Target: reactive intermediate/imine deaminase, in the sequence modelled here: MSTITDKKVVAASDAPPAVGPYSQGIRTGNFVYLAGQIPLVGDSGKLVDGGITEQTEQVIANIKALLASQGLDLGAVVKSTVFLYDMNDFAAMNAVYSKHFTAPYPARSTIQVARIPKDSLVEIEVVAVAA

Starting nanobody, with residues numbered sequentially along the chain: QVQLQESGGGSVQPGGSLTLSCAASGYTLEDYDVGWFRQAPGKENEGVAAIGPKGYFTTYADSVKGRFTISRDNAKDTVYLRMNSLKPEDTAIYYCASKEFDFDFFGNPEYWGQGTQVTVSS

Co-folded model of the target and the binder:
């Protein structure tokens, strides 16, 4: 039985570092909670070039890197929350998302927000469960 | 050396139009929020319009909404303020300013231009 109070930092050197009072992710027992990922490239502080398609690819790459640090892949994701700057980007975001996530899919919320950090078009946060 | 330079100010009659430009040198403006601010005689500096690094996010003061349009051309490191339907109360020195992303879009700019005068009078 995992301890209920066990709280370990999740970090990956090939994902954007935390730049404030938060962790890239937290693992407690079998649960992995990732900070929302924006389409930053490594520790460059710069967004990937391009629009919603390129940005969604980079966000998912950042999520994959963090999960890989825990020995997990996207198949371990049970919940995702997608934040869009413009809901008109839903179909393009979803086309990328559907390339990477496979059945059984995570539970998902998708919402439009007023602004995303760095003027990003998309941010995705996930919860994953280790086997 | 980091510098912002405004241009395009001048005198115009009420109802007229002007376009202000803000050009950066010494750094790439693409990574910055850019705002236009104005200060009328005897008034405090006020935010007029702001635009995010990729141009997706824009915001305007209520007093100029629908009349002013902010845009950017990152290939030229330049931000524009197109001002239509100008009124005497738009008379002010207009400044552009930039900062890295911050949730307070009009607060604490890092770099300021020198200002350009806009005068609206008959």

Every structure and effect described here is computed from a structural model; the predictions are likely to hold, but none has been verified by measurement.

## Step 1: E30D and F57W

Two replacements come together: E30D in CDR1 and F57W in CDR2. The pair is predicted to be helpful, and both changes are carried forward. In the starting design, the nanobody's Glu30 has no steady contact with the target, and Asp30 does little more, coming only lightly near the target's Lys46. Position 57 changes more. Phe57 rests against the target's Arg115, while its backbone hydrogen-bonds to the target's Asp119. Trp57 keeps both contacts and also reaches the target's Tyr85. The larger aromatic surface of tryptophan probably accounts for much of the gain, though the two replacements are not separated.

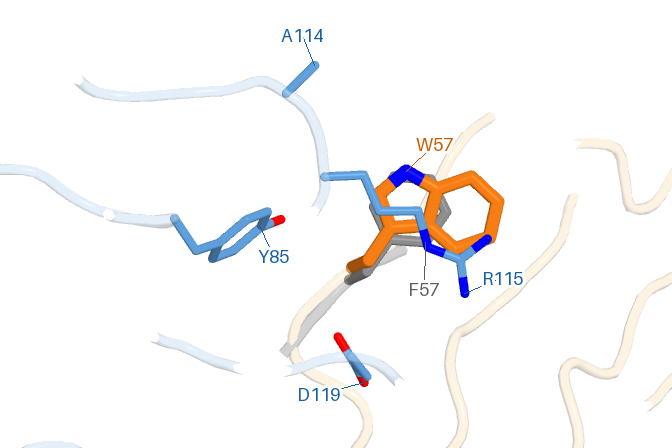
F57W beside the target's Tyr85, Ala114, Arg115 and Asp119, with the old side chain in gray, the new one in orange and the target's residues in blue. The close-ups each come from a single predicted structure, whose polar contacts are dashed; a bond that most other predictions lack is treated as absent in the text.

## Step 2: F103M

This step makes a single replacement in CDR3, F103M. It is predicted to be harmless, with no real change in either direction, so the best design so far stays as it was, with Phe103. That phenylalanine lies against the target's Pro117, and Met103 loses the contact without making a steady one of its own. Since the loss costs nothing noticeable, the phenylalanine's touch on Pro117 was probably contributing little to the predicted binding.

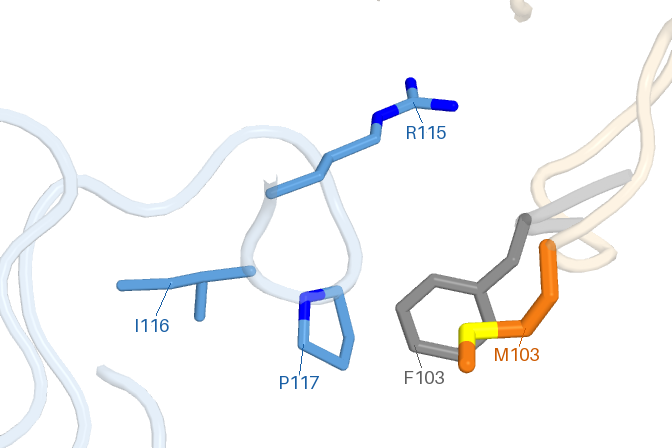
F103M, with the target's Arg115, Ile116 and Pro117.

## Step 3: D31G, P53E and F103M

Here F103M returns alongside D31G in CDR1 and P53E in CDR2. Together the three are predicted to be helpful, and the design carrying all of them becomes the best design so far. Asp31 had formed a salt bridge with the target's Lys46; Gly31 gives that up and only grazes the target's Lys118. Pro53 had rested on the target's Asp119. In its place, Glu53 lies along Lys118, forms a salt bridge with it, and adds a backbone hydrogen bond to Asp119. Met103 again has no steady contact.

F103M made no difference alone, so the gain more likely comes from the other two replacements, whose shares are not isolated. The likeliest reason is charge: a negative glutamate suits a positive lysine, and this new pairing seems to outweigh the one lost at Lys46.

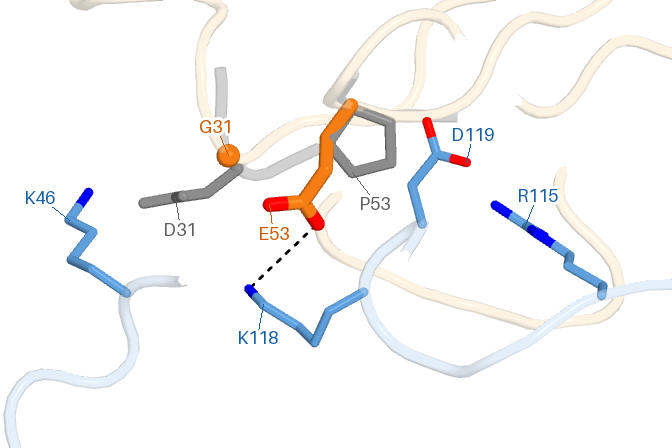
P53E and D31G, with the target's Lys46, Arg115, Lys118 and Asp119.

## Step 4: G52V

A lone replacement in CDR2, G52V, is tested next. It is predicted to be severely harmful, and the best design so far keeps Gly52. That glycine makes only light contact with the target's Arg115 and Asp119, so little direct binding is at stake. With valine, however, the model can no longer settle on how the nanobody sits against the target. Size offers a plausible reason: glycine has no side chain, and valine's branched one may not fit so close to the target.

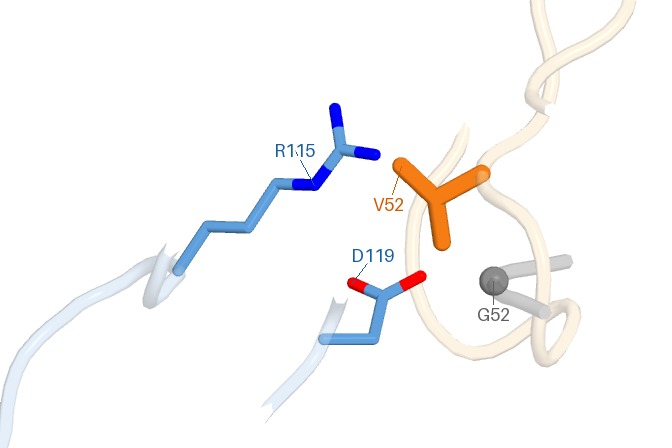
G52V, near the target's Arg115 and Asp119.

## Step 5: G55Y, Y56Q and F101V

Three replacements are made at once: G55Y and Y56Q, neighbors in CDR2, and F101V in CDR3. The combination is predicted to be very harmful and is not kept. In the best design so far, the backbone of Gly55 hydrogen-bonds to the target's Asp119. The backbone of Tyr56 does the same with the target's Tyr85 and Asp119, while its side chain lies against Tyr85, Asp119 and Leu121. Phe101 rests on the target's Pro117. None of these contacts can be relied on in the variant, whose placement is uncertain. Losing the aromatic ring at 56 and adding bulk at 55 may both contribute, but the step cannot apportion the damage.

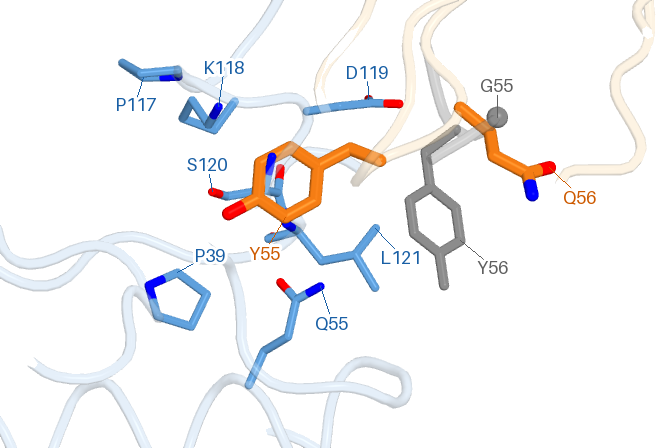
Y56Q and G55Y laid onto the earlier design's pose, among target residues including Pro117, Lys118, Asp119 and Leu121.

## Step 6: E53Y, Y56W and M103D

This step combines E53Y and Y56W in CDR2 with M103D in CDR3. The outcome is predicted to be strongly harmful, and all three are dropped. Glu53 had been paired with the target's Lys118 through a salt bridge, and Tyr56 had been nestled against the target's Tyr85, Asp119 and Leu121. Met103 had no steady contact to lose. The model finds no dependable placement for the variant. One likely factor is the loss of negative charge opposite Lys118, since tyrosine is neutral. Tryptophan keeps an aromatic ring at 56 but is larger than tyrosine, and whether that matters cannot be told from this combination.

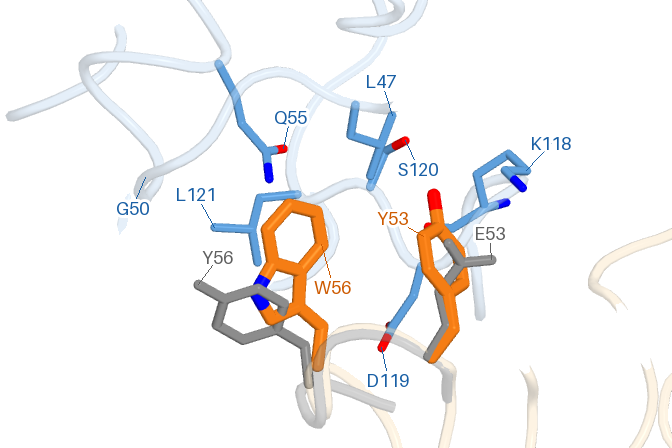
Y56W and E53Y laid onto the earlier design's pose, with target residues including Leu47, Lys118, Asp119 and Leu121.

## Step 7: Y56P

Now position 56 in CDR2 is changed by itself, with Y56P. The replacement is predicted to be extremely harmful, and Tyr56 remains. Because nothing else differs, the effect belongs to this position. Tyr56 touches the target's Tyr85, Asp119 and Leu121 with its side chain and hydrogen-bonds to the first two through its backbone. With Pro56, the predicted binding arrangement is lost. Proline is smaller, has no aromatic ring and stiffens the backbone, so it is probably a poor substitute on both counts.

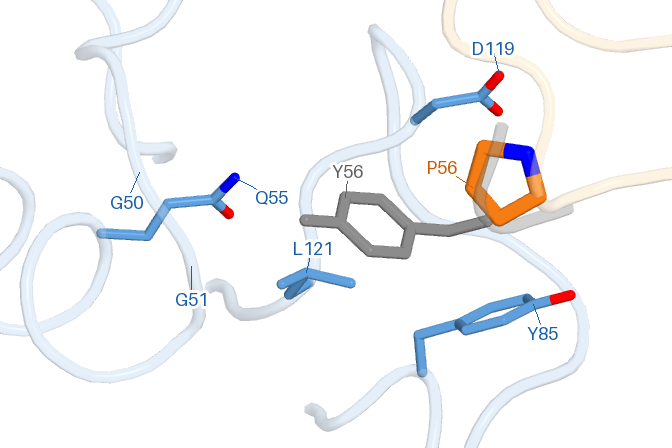
Y56P, with the target's Tyr85, Asp119 and Leu121 among the residues drawn.

## Step 8: E53P, Y56R and W57F

Three CDR2 positions change together: E53P, Y56R and W57F. As a set they are predicted to be badly harmful, so the best design so far is unchanged. Two of the replacements, E53P and W57F, restore residues found in the starting nanobody. Before the change, Glu53 has its salt bridge with the target's Lys118, Tyr56 covers the target's Tyr85, Asp119 and Leu121, and Trp57 lies on Tyr85 and Arg115. Afterward, no trustworthy interface is predicted. The starting design tolerated Pro53 and Phe57, so the exchange of an aromatic tyrosine for a charged, flexible arginine is the likelier main cause, though it is not tested alone.

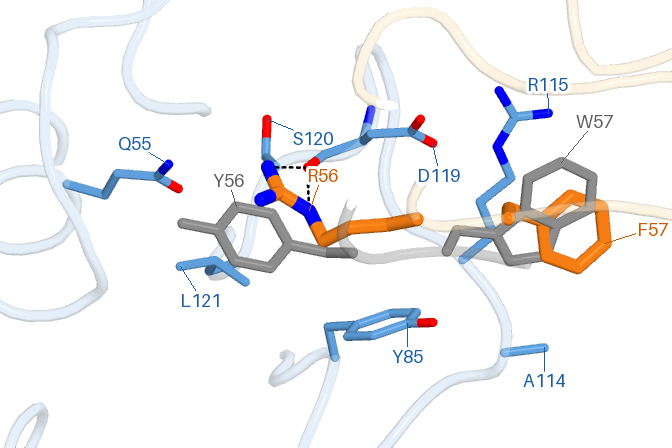
Y56R and W57F, near target residues including Tyr85, Arg115, Asp119 and Leu121.

## Step 9: G31K, Y56K and F101L

One replacement falls in each binding loop: G31K in CDR1, Y56K in CDR2 and F101L in CDR3. Their joint effect is predicted to be heavily harmful, and none is carried forward. Gly31 only brushes the target's Lys118, Phe101 rests on the target's Pro117, and Tyr56 holds its broader set of contacts with Tyr85, Asp119 and Leu121. The model cannot place the variant with confidence. Lysine at 31 would put one positive charge near another, and lysine at 56 removes an aromatic ring. Either could hurt, and the step does not distinguish them.

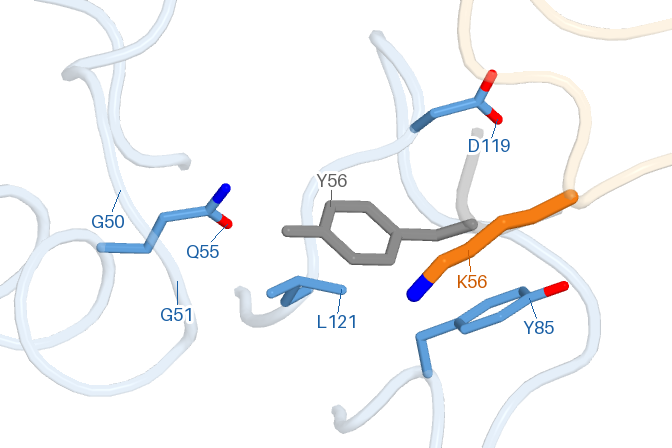
Y56K, with the target's Tyr85, Asp119 and Leu121 among the residues shown.

## Step 10: W57M and M103Q

W57M in CDR2 is paired with M103Q in CDR3. The pair is predicted to be profoundly harmful, leaving the best design so far in place. Trp57 lies against the target's Tyr85 and Arg115, and its backbone hydrogen-bonds to Asp119. Met103 has no steady target contact. The variant's position on the target is left unresolved. Suspicion falls more on W57M, because methionine is flexible and lacks the broad aromatic surface of tryptophan, but M103Q has not been tested separately.

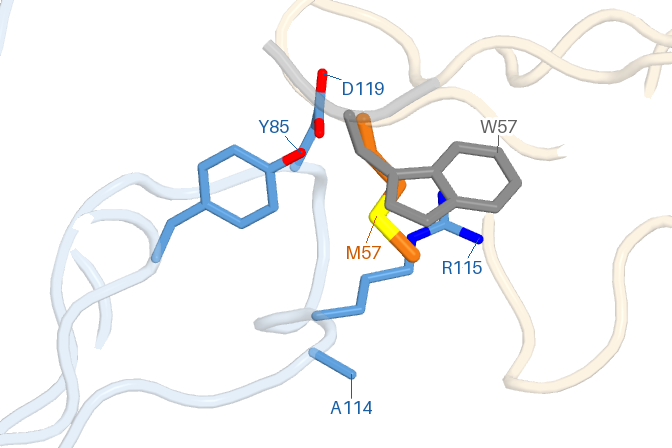
W57M, with the target's Tyr85, Ala114, Arg115 and Asp119.

## Step 11: Y56H, W57H and F101L

Both neighboring CDR2 aromatics become histidine, Y56H and W57H, while F101L changes CDR3. This is predicted to be greatly harmful, and the earlier residues stay. Tyr56 and Trp57 together cover the target's Tyr85, Arg115, Asp119 and Leu121, and Phe101 touches Pro117. No reliable set of contacts survives in the model. Histidine is aromatic too, but its ring is smaller and more polar, so it probably covers this surface less well. The share due to F101L is unknown.

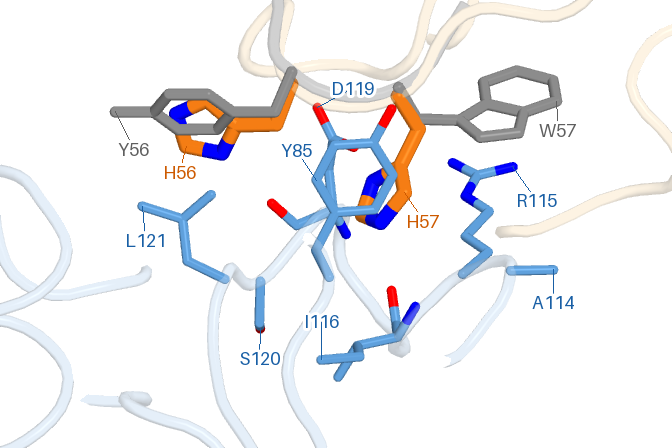
Y56H and W57H, with target residues including Tyr85, Arg115, Asp119 and Leu121.

## Step 12: G55H and W57H

The replacements G55H and W57H lie on either side of Tyr56 in CDR2, which itself is untouched. They are predicted to be very harmful together, and the design reverts to Gly55 and Trp57. Both original residues hydrogen-bond to the target's Asp119 through their backbones, and Trp57 also lies on the target's Tyr85 and Arg115. With two histidines, the modelled placement becomes unreliable. Added bulk at 55 and a smaller ring at 57 are both reasonable suspects, and keeping Tyr56 is evidently not enough by itself.

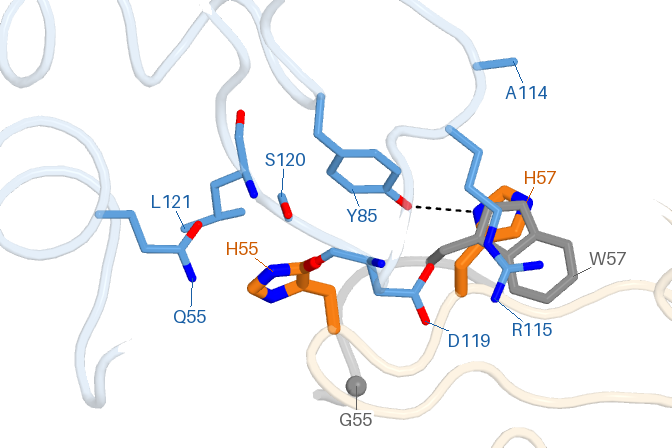
W57H and G55H, with target residues including Tyr85, Arg115, Asp119 and Leu121.

## Step 13: E53Y, Y56N and W57E

CDR2 takes three replacements: E53Y, Y56N and W57E. The result is predicted to be drastically harmful, and the best design so far does not change. Glu53 had its salt bridge with the target's Lys118, Tyr56 its contacts with Tyr85, Asp119 and Leu121, and Trp57 its place against Tyr85 and Arg115. The variant has no well-defined interface in the model. It moves the negative charge away from 53 and removes both aromatic rings at 56 and 57, which probably undoes several favorable contacts at once.

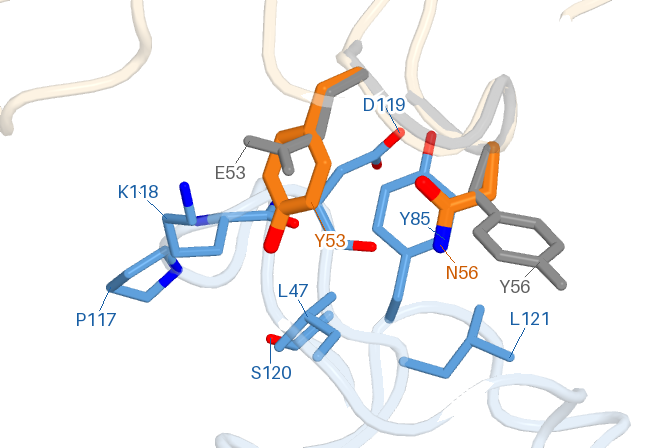
Y56N and E53Y laid onto the earlier design's pose, with target residues including Tyr85, Lys118, Asp119 and Leu121.

## Step 14: G31Y, G52K and W57I

Two glycines and a tryptophan are replaced: G31Y in CDR1, with G52K and W57I in CDR2. This trio is predicted to be markedly harmful and is set aside. Gly31 lightly touches the target's Lys118, and Gly52 lightly touches Arg115 and Asp119, while Trp57 makes the fuller contact with Tyr85 and Arg115. The model gives no dependable view of the new side chains. Bulk at 52 is a likely problem, in keeping with the harm from valine there, but losing the tryptophan ring may matter as well.

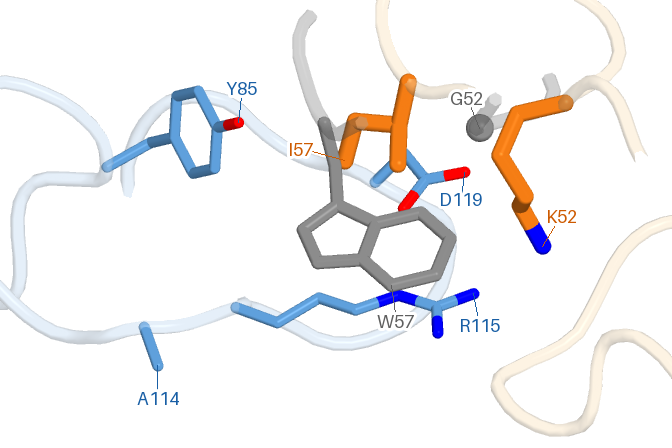
W57I and G52K, near the target's Tyr85, Ala114, Arg115 and Asp119.

## Step 15: F101G

A single CDR3 replacement, F101G, is made here. It is predicted to be helpful, and Gly101 enters the best design so far. Phe101 had rested on the target's Pro117; Gly101 only skims the target's Lys118. The gains appear next door. Asp102 now lies against Pro117, and its side chain hydrogen-bonds to the backbone of Lys118, while the backbone of Met103 hydrogen-bonds to Arg115. A plausible reading is that removing the bulky ring lets the neighboring residues come closer to the target.

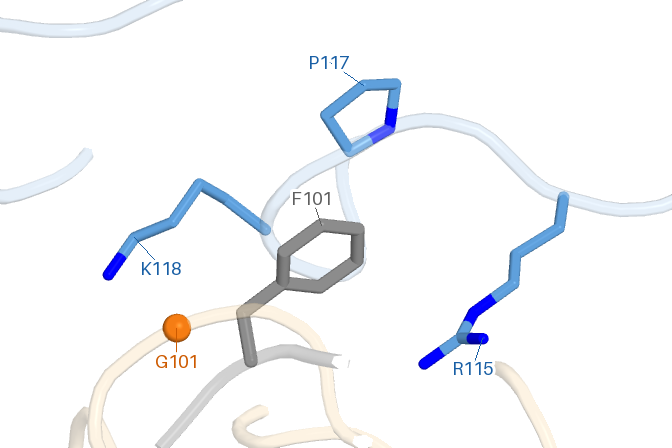
F101G, with the target's Arg115, Pro117 and Lys118.

## Step 16: D33Q, E53Y and K54H

Three charged residues are replaced: D33Q in CDR1, with E53Y and K54H in CDR2. The change is predicted to be intensely harmful, so all three originals remain. Asp33 forms a salt bridge with the target's Arg115, and Glu53 forms one with the target's Lys118. Lys54 lies against the target's Leu47 and Asp119, with a backbone hydrogen bond to the latter. The variant yields no convincing arrangement. Glutamine and tyrosine are neutral, so the loss of two opposite-charge pairings is a likely reason, though no single replacement can be blamed.

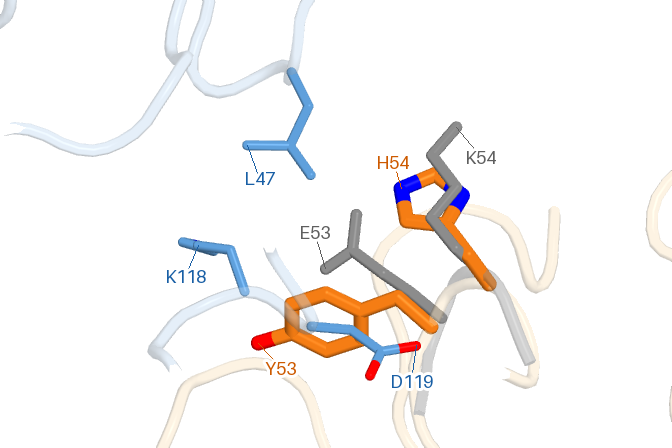
E53Y and K54H, with the target's Leu47, Lys118 and Asp119.

## Step 17: Y56I and G101K

The replacements are Y56I in CDR2 and G101K in CDR3. Both together are predicted to be hugely harmful, and neither is kept. Tyr56 still holds its contacts with the target's Tyr85, Asp119 and Leu121, and Gly101 still lies lightly against the target's Lys118. The model cannot fix the variant's position. Isoleucine is greasy but not aromatic, and a lysine at 101 would bring like charges together near Lys118. Both are reasonable concerns that this step leaves tangled.

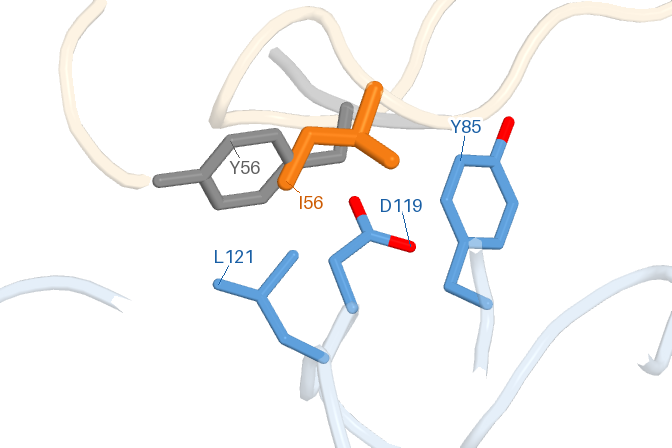
Y56I, with the target's Tyr85, Asp119 and Leu121.

The best design overall is the one from step 15, carrying E30D, D31G, P53E, F57W, F101G and F103M. It is predicted to be far better than the starting nanobody, with moderate confidence in its modelled interface: QVQLQESGGGSVQPGGSLTLSCAASGYTLDGYDVGWFRQAPGKENEGVAAIGEKGYWTTYADSVKGRFTISRDNAKDTVYLRMNSLKPEDTAIYYCASKEGDMDFFGNPEYWGQGTQVTVSS

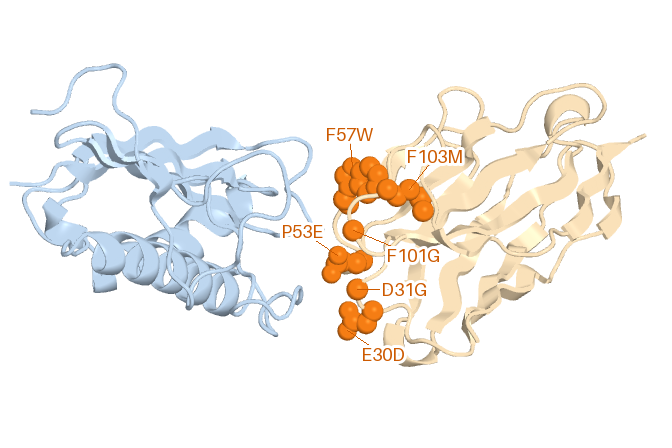
The whole final complex, with the target in pale blue, the nanobody in pale orange, and the side chains that differ from the start as orange spheres.

## What this target wants from a binder

The predictions favor a CDR2-centered interface on the target's loops around Tyr85 and from Arg115 to Leu121. Position 56 has the clearest need: tyrosine, touching Tyr85, Asp119 and Leu121. Proline alone is ruinous there, and every other residue tried failed in combination. Position 57 appears to want a large aromatic, with tryptophan favored over phenylalanine, although its replacements were never tested alone.

Charge should oppose charge. Glutamate at 53 suits Lys118, and aspartate at 33 suits Arg115, while Lys54 sits well beside Asp119. The evidence for each comes from grouped changes, so it remains suggestive.

Small residues matter too. Gly52 should stay, since valine alone is very harmful. Gly55 is best left alone, though its replacements always had company. At 101, glycine is favored over phenylalanine, apparently because it lets Asp102 and the backbone of Met103 engage the target. The things to avoid are bulk at 52, proline at 56 and, more tentatively, added positive charge near Lys118.